# Reading an antibody interface with Fis, mutation by mutation

The target is Fis, a DNA-binding protein from Buchnera aphidicola subsp. Schizaphis graminum. The site is a mostly helical, arginine-rich surface toward its C-terminus, and the binder is an antibody Fv.

Target sequence: MSEESMDTGFLVINTKDKQDKTVKKPLRILIKKSLENYFLHLDKSQCVSNLYQLVLSELEQPLLDIIMQHTRGNQTRAASIMGINRSTLRKKLKRYGMN

Starting binder: VH: EVQLVESGGGLVQPGGSLRLSCAASGFTISDNDMNWVRQAPGKGLEWVGEILSKGLSYTTHYAESVKGRFTISRDDSKNSLYLQMNSLKTEDTAVYYCARIDSVITNVDYYDLGFDPWGQGTTVTVSS VL: DIVMTQTPLSLSVTPGQPASISCKSSQSLSYRKFNDLLNWVLQKPGQSPQRLIYEASTRASGVPDRFSGSGSGTDFTLKISRVEAEDVGVYYCMQSKNLRTFGQGTKLEIK

Co-folded model of the target and the binder:
Amino acid sequence: MSEESMDTGFLVINTKDKQDKTVKKPLRILIKKSLENYFLHLDKSQCVSNLYQLVLSELEQPLLDIIMQHTRGNQTRAASIMGINRSTLRKKLKRYGMN
Amino acid sequence: EVQLVESGGGLVQPGGSLRLSCAASGFTISDNDMNWVRQAPGKGLEWVGEILSKGLSYTTHYAESVKGRFTISRDDSKNSLYLQMNSLKTEDTAVYYCARIDSVITNVDYYDLGFDPWGQGTTVTVSS
Amino acid sequence: DIVMTQTPLSLSVTPGQPASISCKSSQSLSYRKFNDLLNWVLQKPGQSPQRLIYEASTRASGVPDRFSGSGSGTDFTLKISRVEAEDVGVYYCMQSKNLRTFGQGTKLEIK
Repeated sequence: MSEESMDTGFLVINTKDKQDKTVKKPLRILIKKSLENYFLHLDKSQCVSNLYQLVLSELEQPLLDIIMQHTRGNQTRAASIMGINRSTLRKKLKRYGMN
Repeated sequence: EVQLVESGGGLVQPGGSLRLSCAASGFTISDNDMNWVRQAPGKGLEWVGEILSKGLSYTTHYAESVKGRFTISRDDSKNSLYLQMNSLKTEDTAVYYCARIDSVITNVDYYDLGFDPWGQGTTVTVSS
Repeated sequence: DIVMTQTPLSLSVTPGQPASISCKSSQSLSYRKFNDLLNWVLQKPGQSPQRLIYEASTRASGVPDRFSGSGSGTDFTLKISRVEAEDVGVYYCMQSKNLRTFGQGTKLEIK
């Protein structure tokens, strides 16, 4: 793993360029491209609402899933790893049905 | 061989302060979450708080009954755990134990194997 | 916070007879397929507490196989198949899902 990958390993992923060569891109670039594509293919009659929550939930769910698996259900340790207080963790777990 | 020894207990007046120490031997506390547990005379065990390992930036958590008054710290170079108790109340009278969370950490799982070892305890008496 | 309730609070048993201690939590201690976050601790007279069982049913090293833990969710049981004189003491359950909370303890005595 390169120093750049270790520095932001969660946020840097391998993709392919136009020459089919593997390159590393920040996860934020892939998220931006996904959102551009979403707006490009949006039905003309659709109202876009709750986009913030839509995008957040795509990140929060796998994050919570992996951290709770790692701690084998220990909410206190999970909250510490995530850097949030325990009550916030419990609210998020309830929101996604992961409690 | 793995051992915890508490010290620093004594008699103190309400509103006073006291600092407890816990010396570890036979293992390195830097890799472990450390805890304080107390037992009032004739009563059951009550969890006081914890300080997590170096890998979790020594994050602390406290029981509501002591939050804001007690502070847990550690000095990994001295292999020691501390409990600073301020604004002491008569209900803080207890035997104070330190305890290690015996744990296994893999790259995918954290296993909590419970408290092992426990220290022998040190007695704090808060009385006017 | 998660409240742990033990029953009975006191138990007097003839040597060689079984004993059973119940522990109930105010919230589920389960998470998906993983073992429940429930511990049993024994404090013998005049001694520091000692680990007995972790993850509801796993005996700690050196604990005799006459001790067994069972249950899931909110209801847990510690059983001693044949009580011996050395088993005298106070038994505590403790949850580790959200902070740590002990039950009140169950005092086991020999008749």

Every structure and binding outcome here comes from computation, not measurement. H: and L: mark the binder's heavy and light chains, and unprefixed residues belong to Fis. Numbering is sequential along each chain.

## Design 1

In CDR-L1, L:Arg32 forms a salt bridge with Asp65. Would L:p.Arg32Tyr make a stronger or a weaker candidate?

Slightly weaker, the prediction suggests. The tyrosine only grazes Asp65, Gly97 and Met98. Losing the charge pair probably outweighs new packing elsewhere, and the starting design stays.

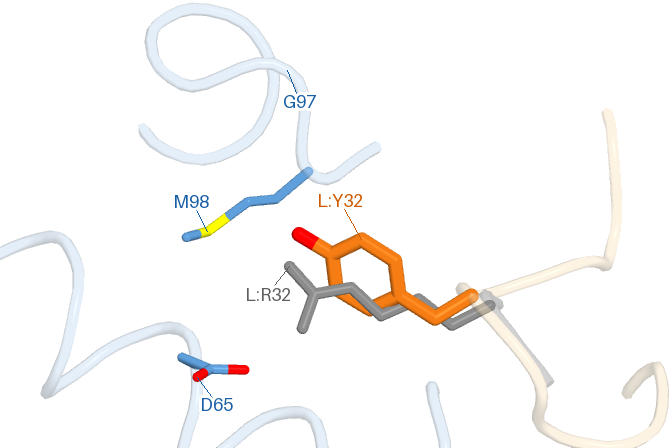
L:p.Arg32Tyr beside Asp65, Gly97 and Met98, with the old side chain gray, the new one orange and target residues blue. Only one of the repeated predictions is pictured each time, with dashes for its possible hydrogen bonds; the text counts only contacts that most of the models share.

## Design 2

H:Val108 in CDR-H3 brushes His70, while in CDR-L1, L:Arg32 pairs with Asp65 and L:Phe34 rests against Gln69 and Arg72. Is H:p.Val108Gly/L:p.Arg32Lys/L:p.Phe34Tyr worth synthesizing for tighter binding?

No, it is predicted to bind worse. No reliable pose emerges, so contacts cannot explain the decline.

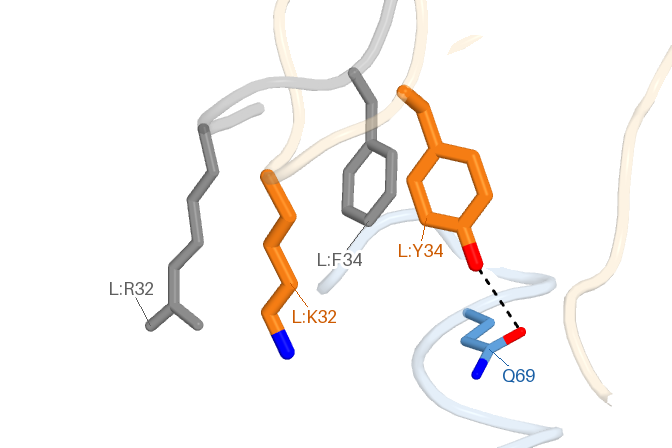
L:p.Phe34Tyr/L:p.Arg32Lys with Gln69, the old binder overlaid on the new pose.

## Design 3

H:Thr106 and H:Val108 in CDR-H3 skim His70, and L:Lys97 in CDR-L3 holds Gln75 through packing and a backbone hydrogen bond. How would binding shift with H:p.Thr106His/H:p.Val108His/L:p.Lys97His?

It is expected to weaken greatly. The binder's placement is uncertain, and no single histidine can be blamed.

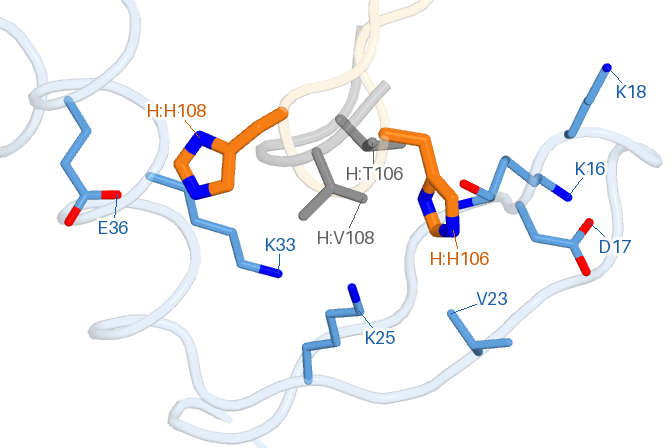
H:p.Thr106His/H:p.Val108His with target residues including Lys16, Asp17 and Lys18, the old binder overlaid on the new pose.

## Design 4

H:Asp109 in CDR-H3 lightly touches Gln69, His70 and Arg72, and L:Phe34 lies against Gln69 and Arg72. Does H:p.Asp109Lys/L:p.Phe34Tyr weaken the interaction?

Yes, the predicted interaction is far weaker. Without a dependable pose, the cause remains open.

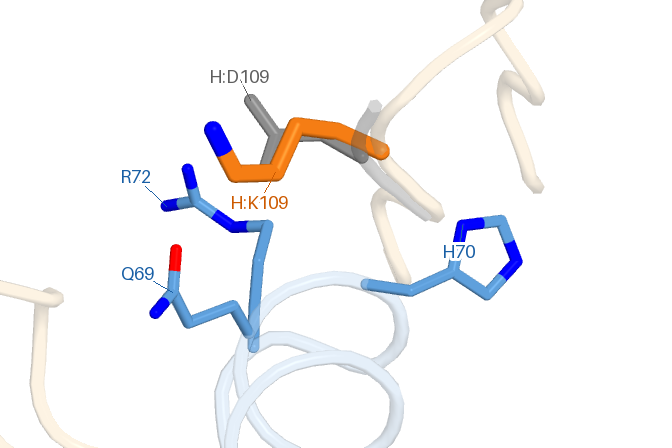
H:p.Asp109Lys with Gln69, His70 and Arg72.

## Design 5

L:Tyr31 in CDR-L1 sits against Met68 and Gly73, H:Asp109 grazes Gln69, His70 and Arg72, and L:Lys97 holds Gln75. Would ordering H:p.Asp109Arg/L:p.Tyr31His/L:p.Lys97Arg give me a better binder?

No, a far worse one is predicted, with no trustworthy pose to show why. The start remains the best design so far.

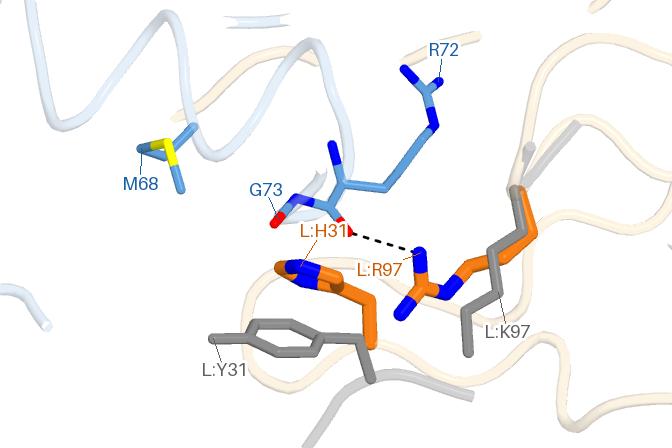
L:p.Tyr31His/L:p.Lys97Arg with Met68, Arg72 and Gly73, the old binder overlaid on the new pose.

## Design 6

L:Asn98 in CDR-L3 hydrogen-bonds to Arg86 and Arg90. If L:p.Asn98Asp were adopted, would it be worth keeping?

Yes, computed binding improves. Aspartate forms salt bridges with both arginines, probably helping because it adds complementary charge while keeping nearly the same shape. The mutation is carried forward.

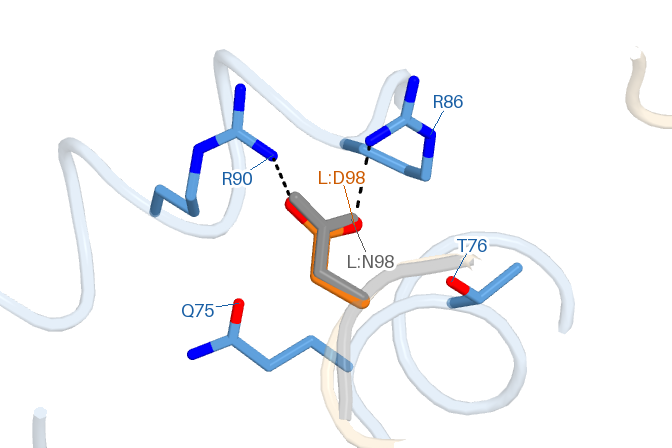
L:p.Asn98Asp with Gln75, Thr76, Arg86 and Arg90.

## Design 7

In CDR-H3, H:Asp109 skims Gln69, His70 and Arg72, and H:Tyr111 leans on Arg72. Would H:p.Asp109Leu/H:p.Tyr111Arg be a stronger or a weaker candidate?

Neither; it is modelled as about equal to the best design so far, which stays. H:Leu109 makes a backbone hydrogen bond to His70 as H:Val108 loses one. H:Arg111 packs against Arg72 despite their like charges, and the salt bridge from L:Glu55 to Arg72 disappears. Gains and losses may cancel.

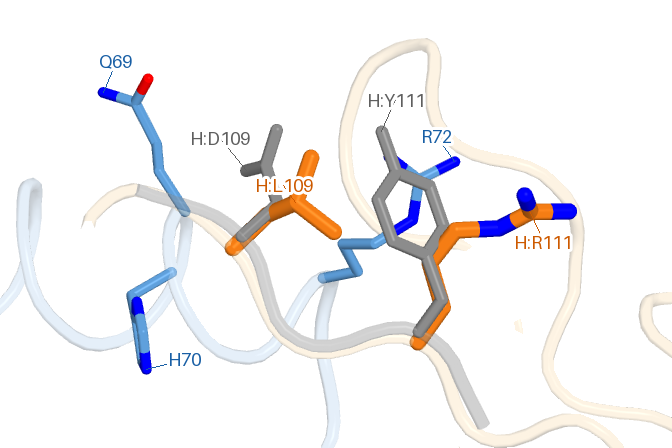
H:p.Asp109Leu/H:p.Tyr111Arg with Gln69, His70 and Arg72.

## Design 8

In CDR-L1, L:Arg32 pairs with Asp65, and L:Asn35 just reaches Arg72. Is L:p.Arg32Lys/L:p.Asn35Pro worth making if I want tighter binding?

Yes, predicted binding is better, and both mutations are kept. Lysine preserves the salt bridge and proline still only brushes Arg72, so contacts do not explain the gain. Proline might steady the loop, but its effect is not isolated.

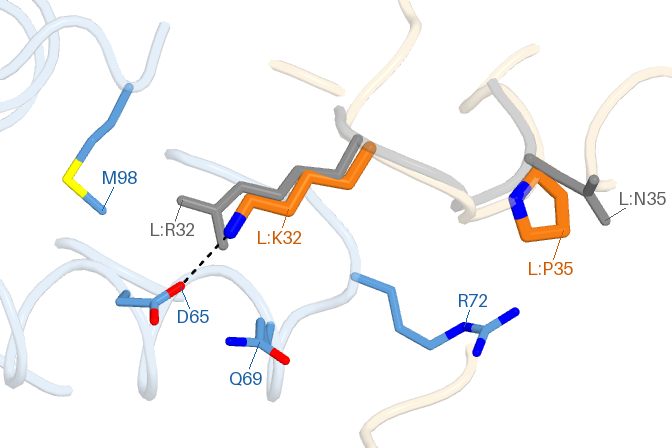
L:p.Arg32Lys/L:p.Asn35Pro with Asp65, Gln69, Arg72 and Met98.

## Design 9

H:Thr106 grazes His70, L:Lys32 pairs with Asp65, and L:Lys97 holds Gln75. How would binding shift with H:p.Thr106Ile/L:p.Lys32Arg/L:p.Lys97His?

It is expected to stay about level, so none is adopted. H:Ile106 has no lasting contact, and L:Arg32 keeps the salt bridge. L:His97 retains the backbone bond and adds hydrogen bonds to Gln75 and the Gly73 backbone. These may merely replace bonds to water.

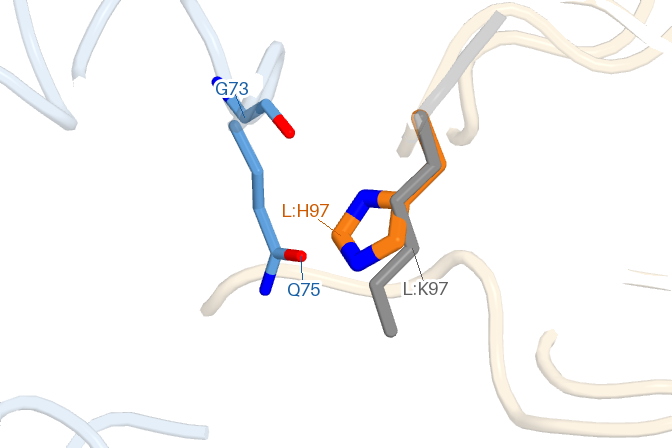
L:p.Lys97His with Gly73 and Gln75.

## Design 10

The ring of H:Tyr111 is part of the CDR-H3 surface facing Arg72, which this residue packs against. Does H:p.Tyr111Ser weaken the interaction?

No, the modelled interaction is essentially unaffected, and tyrosine stays. Serine touches and hydrogen-bonds to Arg72, whose salt bridge switches from L:Glu55 to H:Asp109. An aromatic ring seems dispensable here.

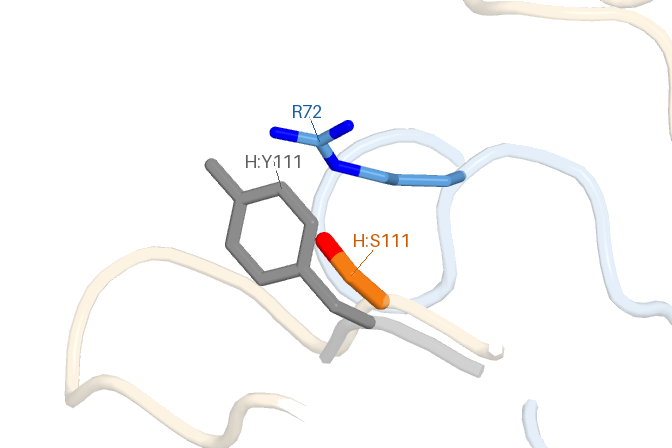
H:p.Tyr111Ser with Arg72.

## Design 11

H:Ser103 and H:Asn107 in CDR-H3 lack steady target contacts, while L:Phe34 lies against Gln69 and Arg72. Would ordering H:p.Ser103Glu/H:p.Asn107Asp/L:p.Phe34Trp improve my binder?

No, it is predicted to be worse. H:Glu103 only grazes Arg77, and H:Asp107 His70. Tryptophan keeps the ring's contacts, but L:Leu37 loses Asn74 and L:Glu55 its bridge to Arg72. Extra bulk or the added acids may unsettle these contacts.

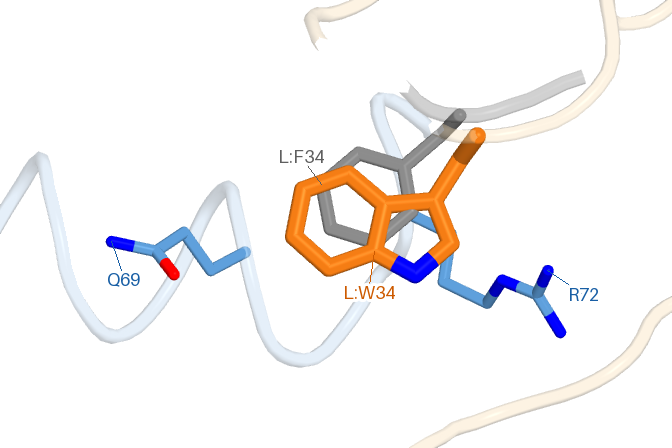
L:p.Phe34Trp with Gln69 and Arg72.

## Design 12

H:Val108 makes a backbone hydrogen bond to His70, and L:Phe34 covers Gln69 and Arg72. L:Leu99 in CDR-L3 bonds to Thr76 through its backbone and touches Arg86. Would H:p.Val108Leu/L:p.Phe34Gln/L:p.Leu99His be worth keeping?

No, computed binding declines. The backbone bonds survive, and hydrogen bonds appear from L:Gln34 to the Gln69 backbone and from L:His99 to Thr76 and Arg86. Polar contacts may be a poor exchange for nonpolar packing here, though no mutation is tested alone.

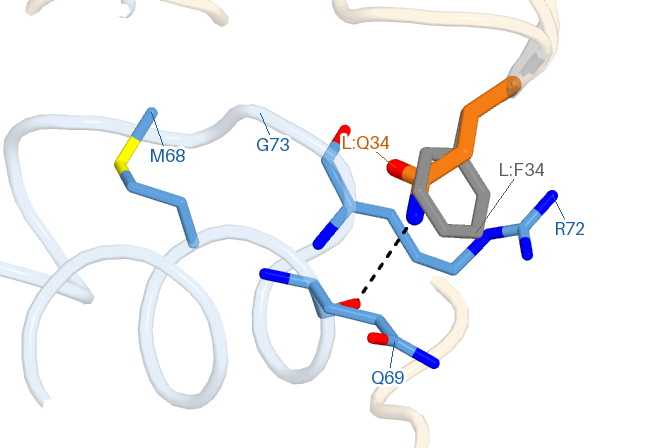
L:p.Phe34Gln with Met68, Gln69, Arg72 and Gly73.

## Design 13

H:Asp109 now rests against Arg72, and L:Phe34 against Gln69 and Arg72. Would H:p.Asp109Lys/L:p.Phe34Tyr make this binder stronger or weaker?

Neither; the prediction is about even, and the pair is set aside. Lysine lies along Gln69, His70 and Arg72, and tyrosine adds a hydrogen bond to Gln69. The same pair fares far worse in design 4, so the light-chain mutations adopted since appear to make it tolerable.

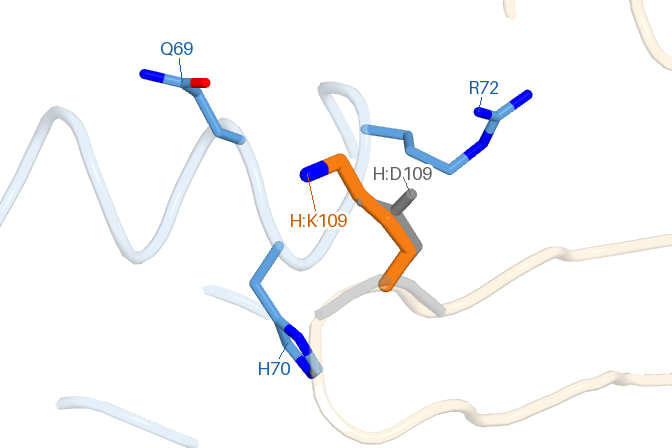
H:p.Asp109Lys beside Gln69, His70 and Arg72.

## Design 14

H:Tyr110 in CDR-H3 bonds backbone to backbone with His70 and leans on Arg77, while L:Lys97 holds Gln75. Is H:p.Tyr110Trp/L:p.Lys97Arg worth synthesizing?

No, it is expected to bind worse. Both positions keep their contacts and tryptophan also reaches Asn74, leaving the decline unexplained.

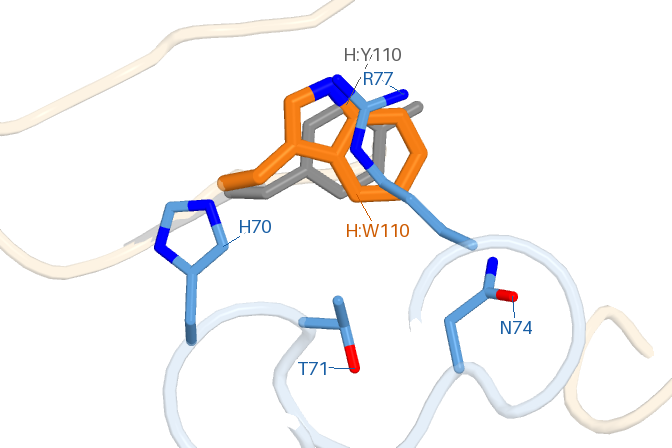
H:p.Tyr110Trp with His70, Thr71, Asn74 and Arg77.

## Design 15

L:Leu37 in CDR-L1 nestles against the target loop at Gly73 and Asn74. How would binding shift with L:p.Leu37Gln?

It is predicted to weaken, so leucine stays. Glutamine gives up both contacts and only brushes Arg72, suggesting that this loop favors a nonpolar partner.

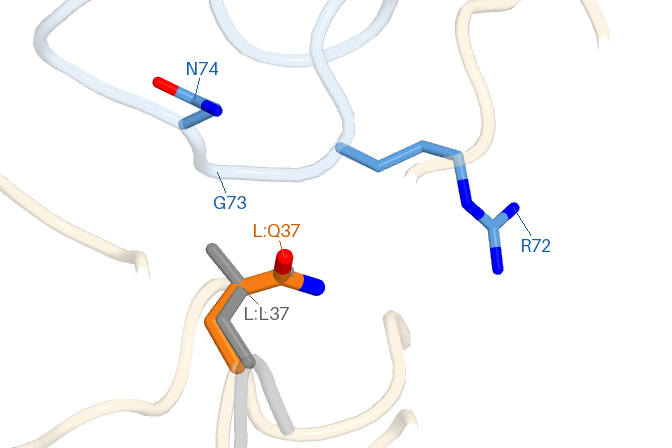
L:p.Leu37Gln with Arg72, Gly73 and Asn74.

## Design 16

H:Val108 bonds to His70 through its backbone, H:Asp109 touches Arg72, and L:Phe34 covers Gln69 and Arg72. Does H:p.Val108Gly/H:p.Asp109Lys/L:p.Phe34Tyr weaken the interaction?

No, the modelled interaction tightens, and all three mutations are kept. Glycine preserves the His70 bond, lysine and tyrosine repeat their design 13 contacts, and L:Tyr31 and L:Lys32 close against Gln69. Only glycine separates this from design 13, so it appears decisive in this setting, perhaps by letting the loop settle with less strain.

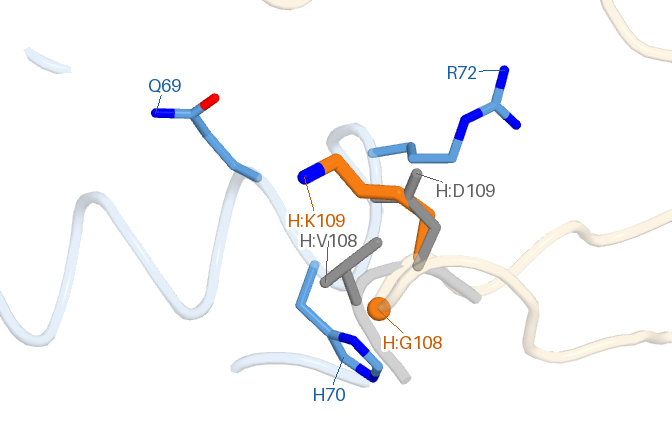
H:p.Asp109Lys/H:p.Val108Gly with Gln69, His70 and Arg72.

## What does Fis want from a binder?

Design 16 is the best overall, combining H:p.Val108Gly/H:p.Asp109Lys with L:p.Arg32Lys/L:p.Phe34Tyr/L:p.Asn35Pro/L:p.Asn98Asp. Its predicted binding is far better than the start's, with moderate confidence in the interface.

Final binder: VH: EVQLVESGGGLVQPGGSLRLSCAASGFTISDNDMNWVRQAPGKGLEWVGEILSKGLSYTTHYAESVKGRFTISRDDSKNSLYLQMNSLKTEDTAVYYCARIDSVITNGKYYDLGFDPWGQGTTVTVSS VL: DIVMTQTPLSLSVTPGQPASISCKSSQSLSYKKYPDLLNWVLQKPGQSPQRLIYEASTRASGVPDRFSGSGSGTDFTLKISRVEAEDVGVYYCMQSKDLRTFGQGTKLEIK

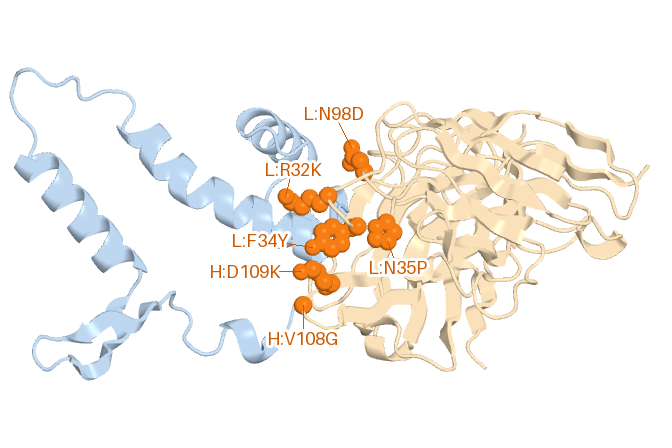
The final complex, with Fis pale blue, the binder pale orange and side chains that differ from the start as orange spheres.

The predictions favor well-placed charge pairs: L:Asp98 with Arg86 and Arg90, and a basic residue at L:32 with Asp65. H:Asp33 and L:Glu55 pair with Arg77 and Arg72, respectively, though neither is varied.

They also favor nonpolar L:Leu37 against Gly73 and Asn74, with phenylalanine or tyrosine at L:34 over Gln69 and Arg72. Backbone hydrogen bonds tie H:108 and H:110 to His70, L:97 to Gln75 and L:99 to Thr76. Glycine suits H:108 alongside H:Lys109 and L:Tyr34, whereas H:111 accepts quite different side chains.

The models argue against dropping the Asp65 salt bridge or placing glutamine at L:37. Designs with tryptophan at L:34 or H:110 also fare worse, although other mutations accompany them. Extra hydrogen bonds do not guarantee a predicted gain, and a mutation's value can depend on the rest of the binder.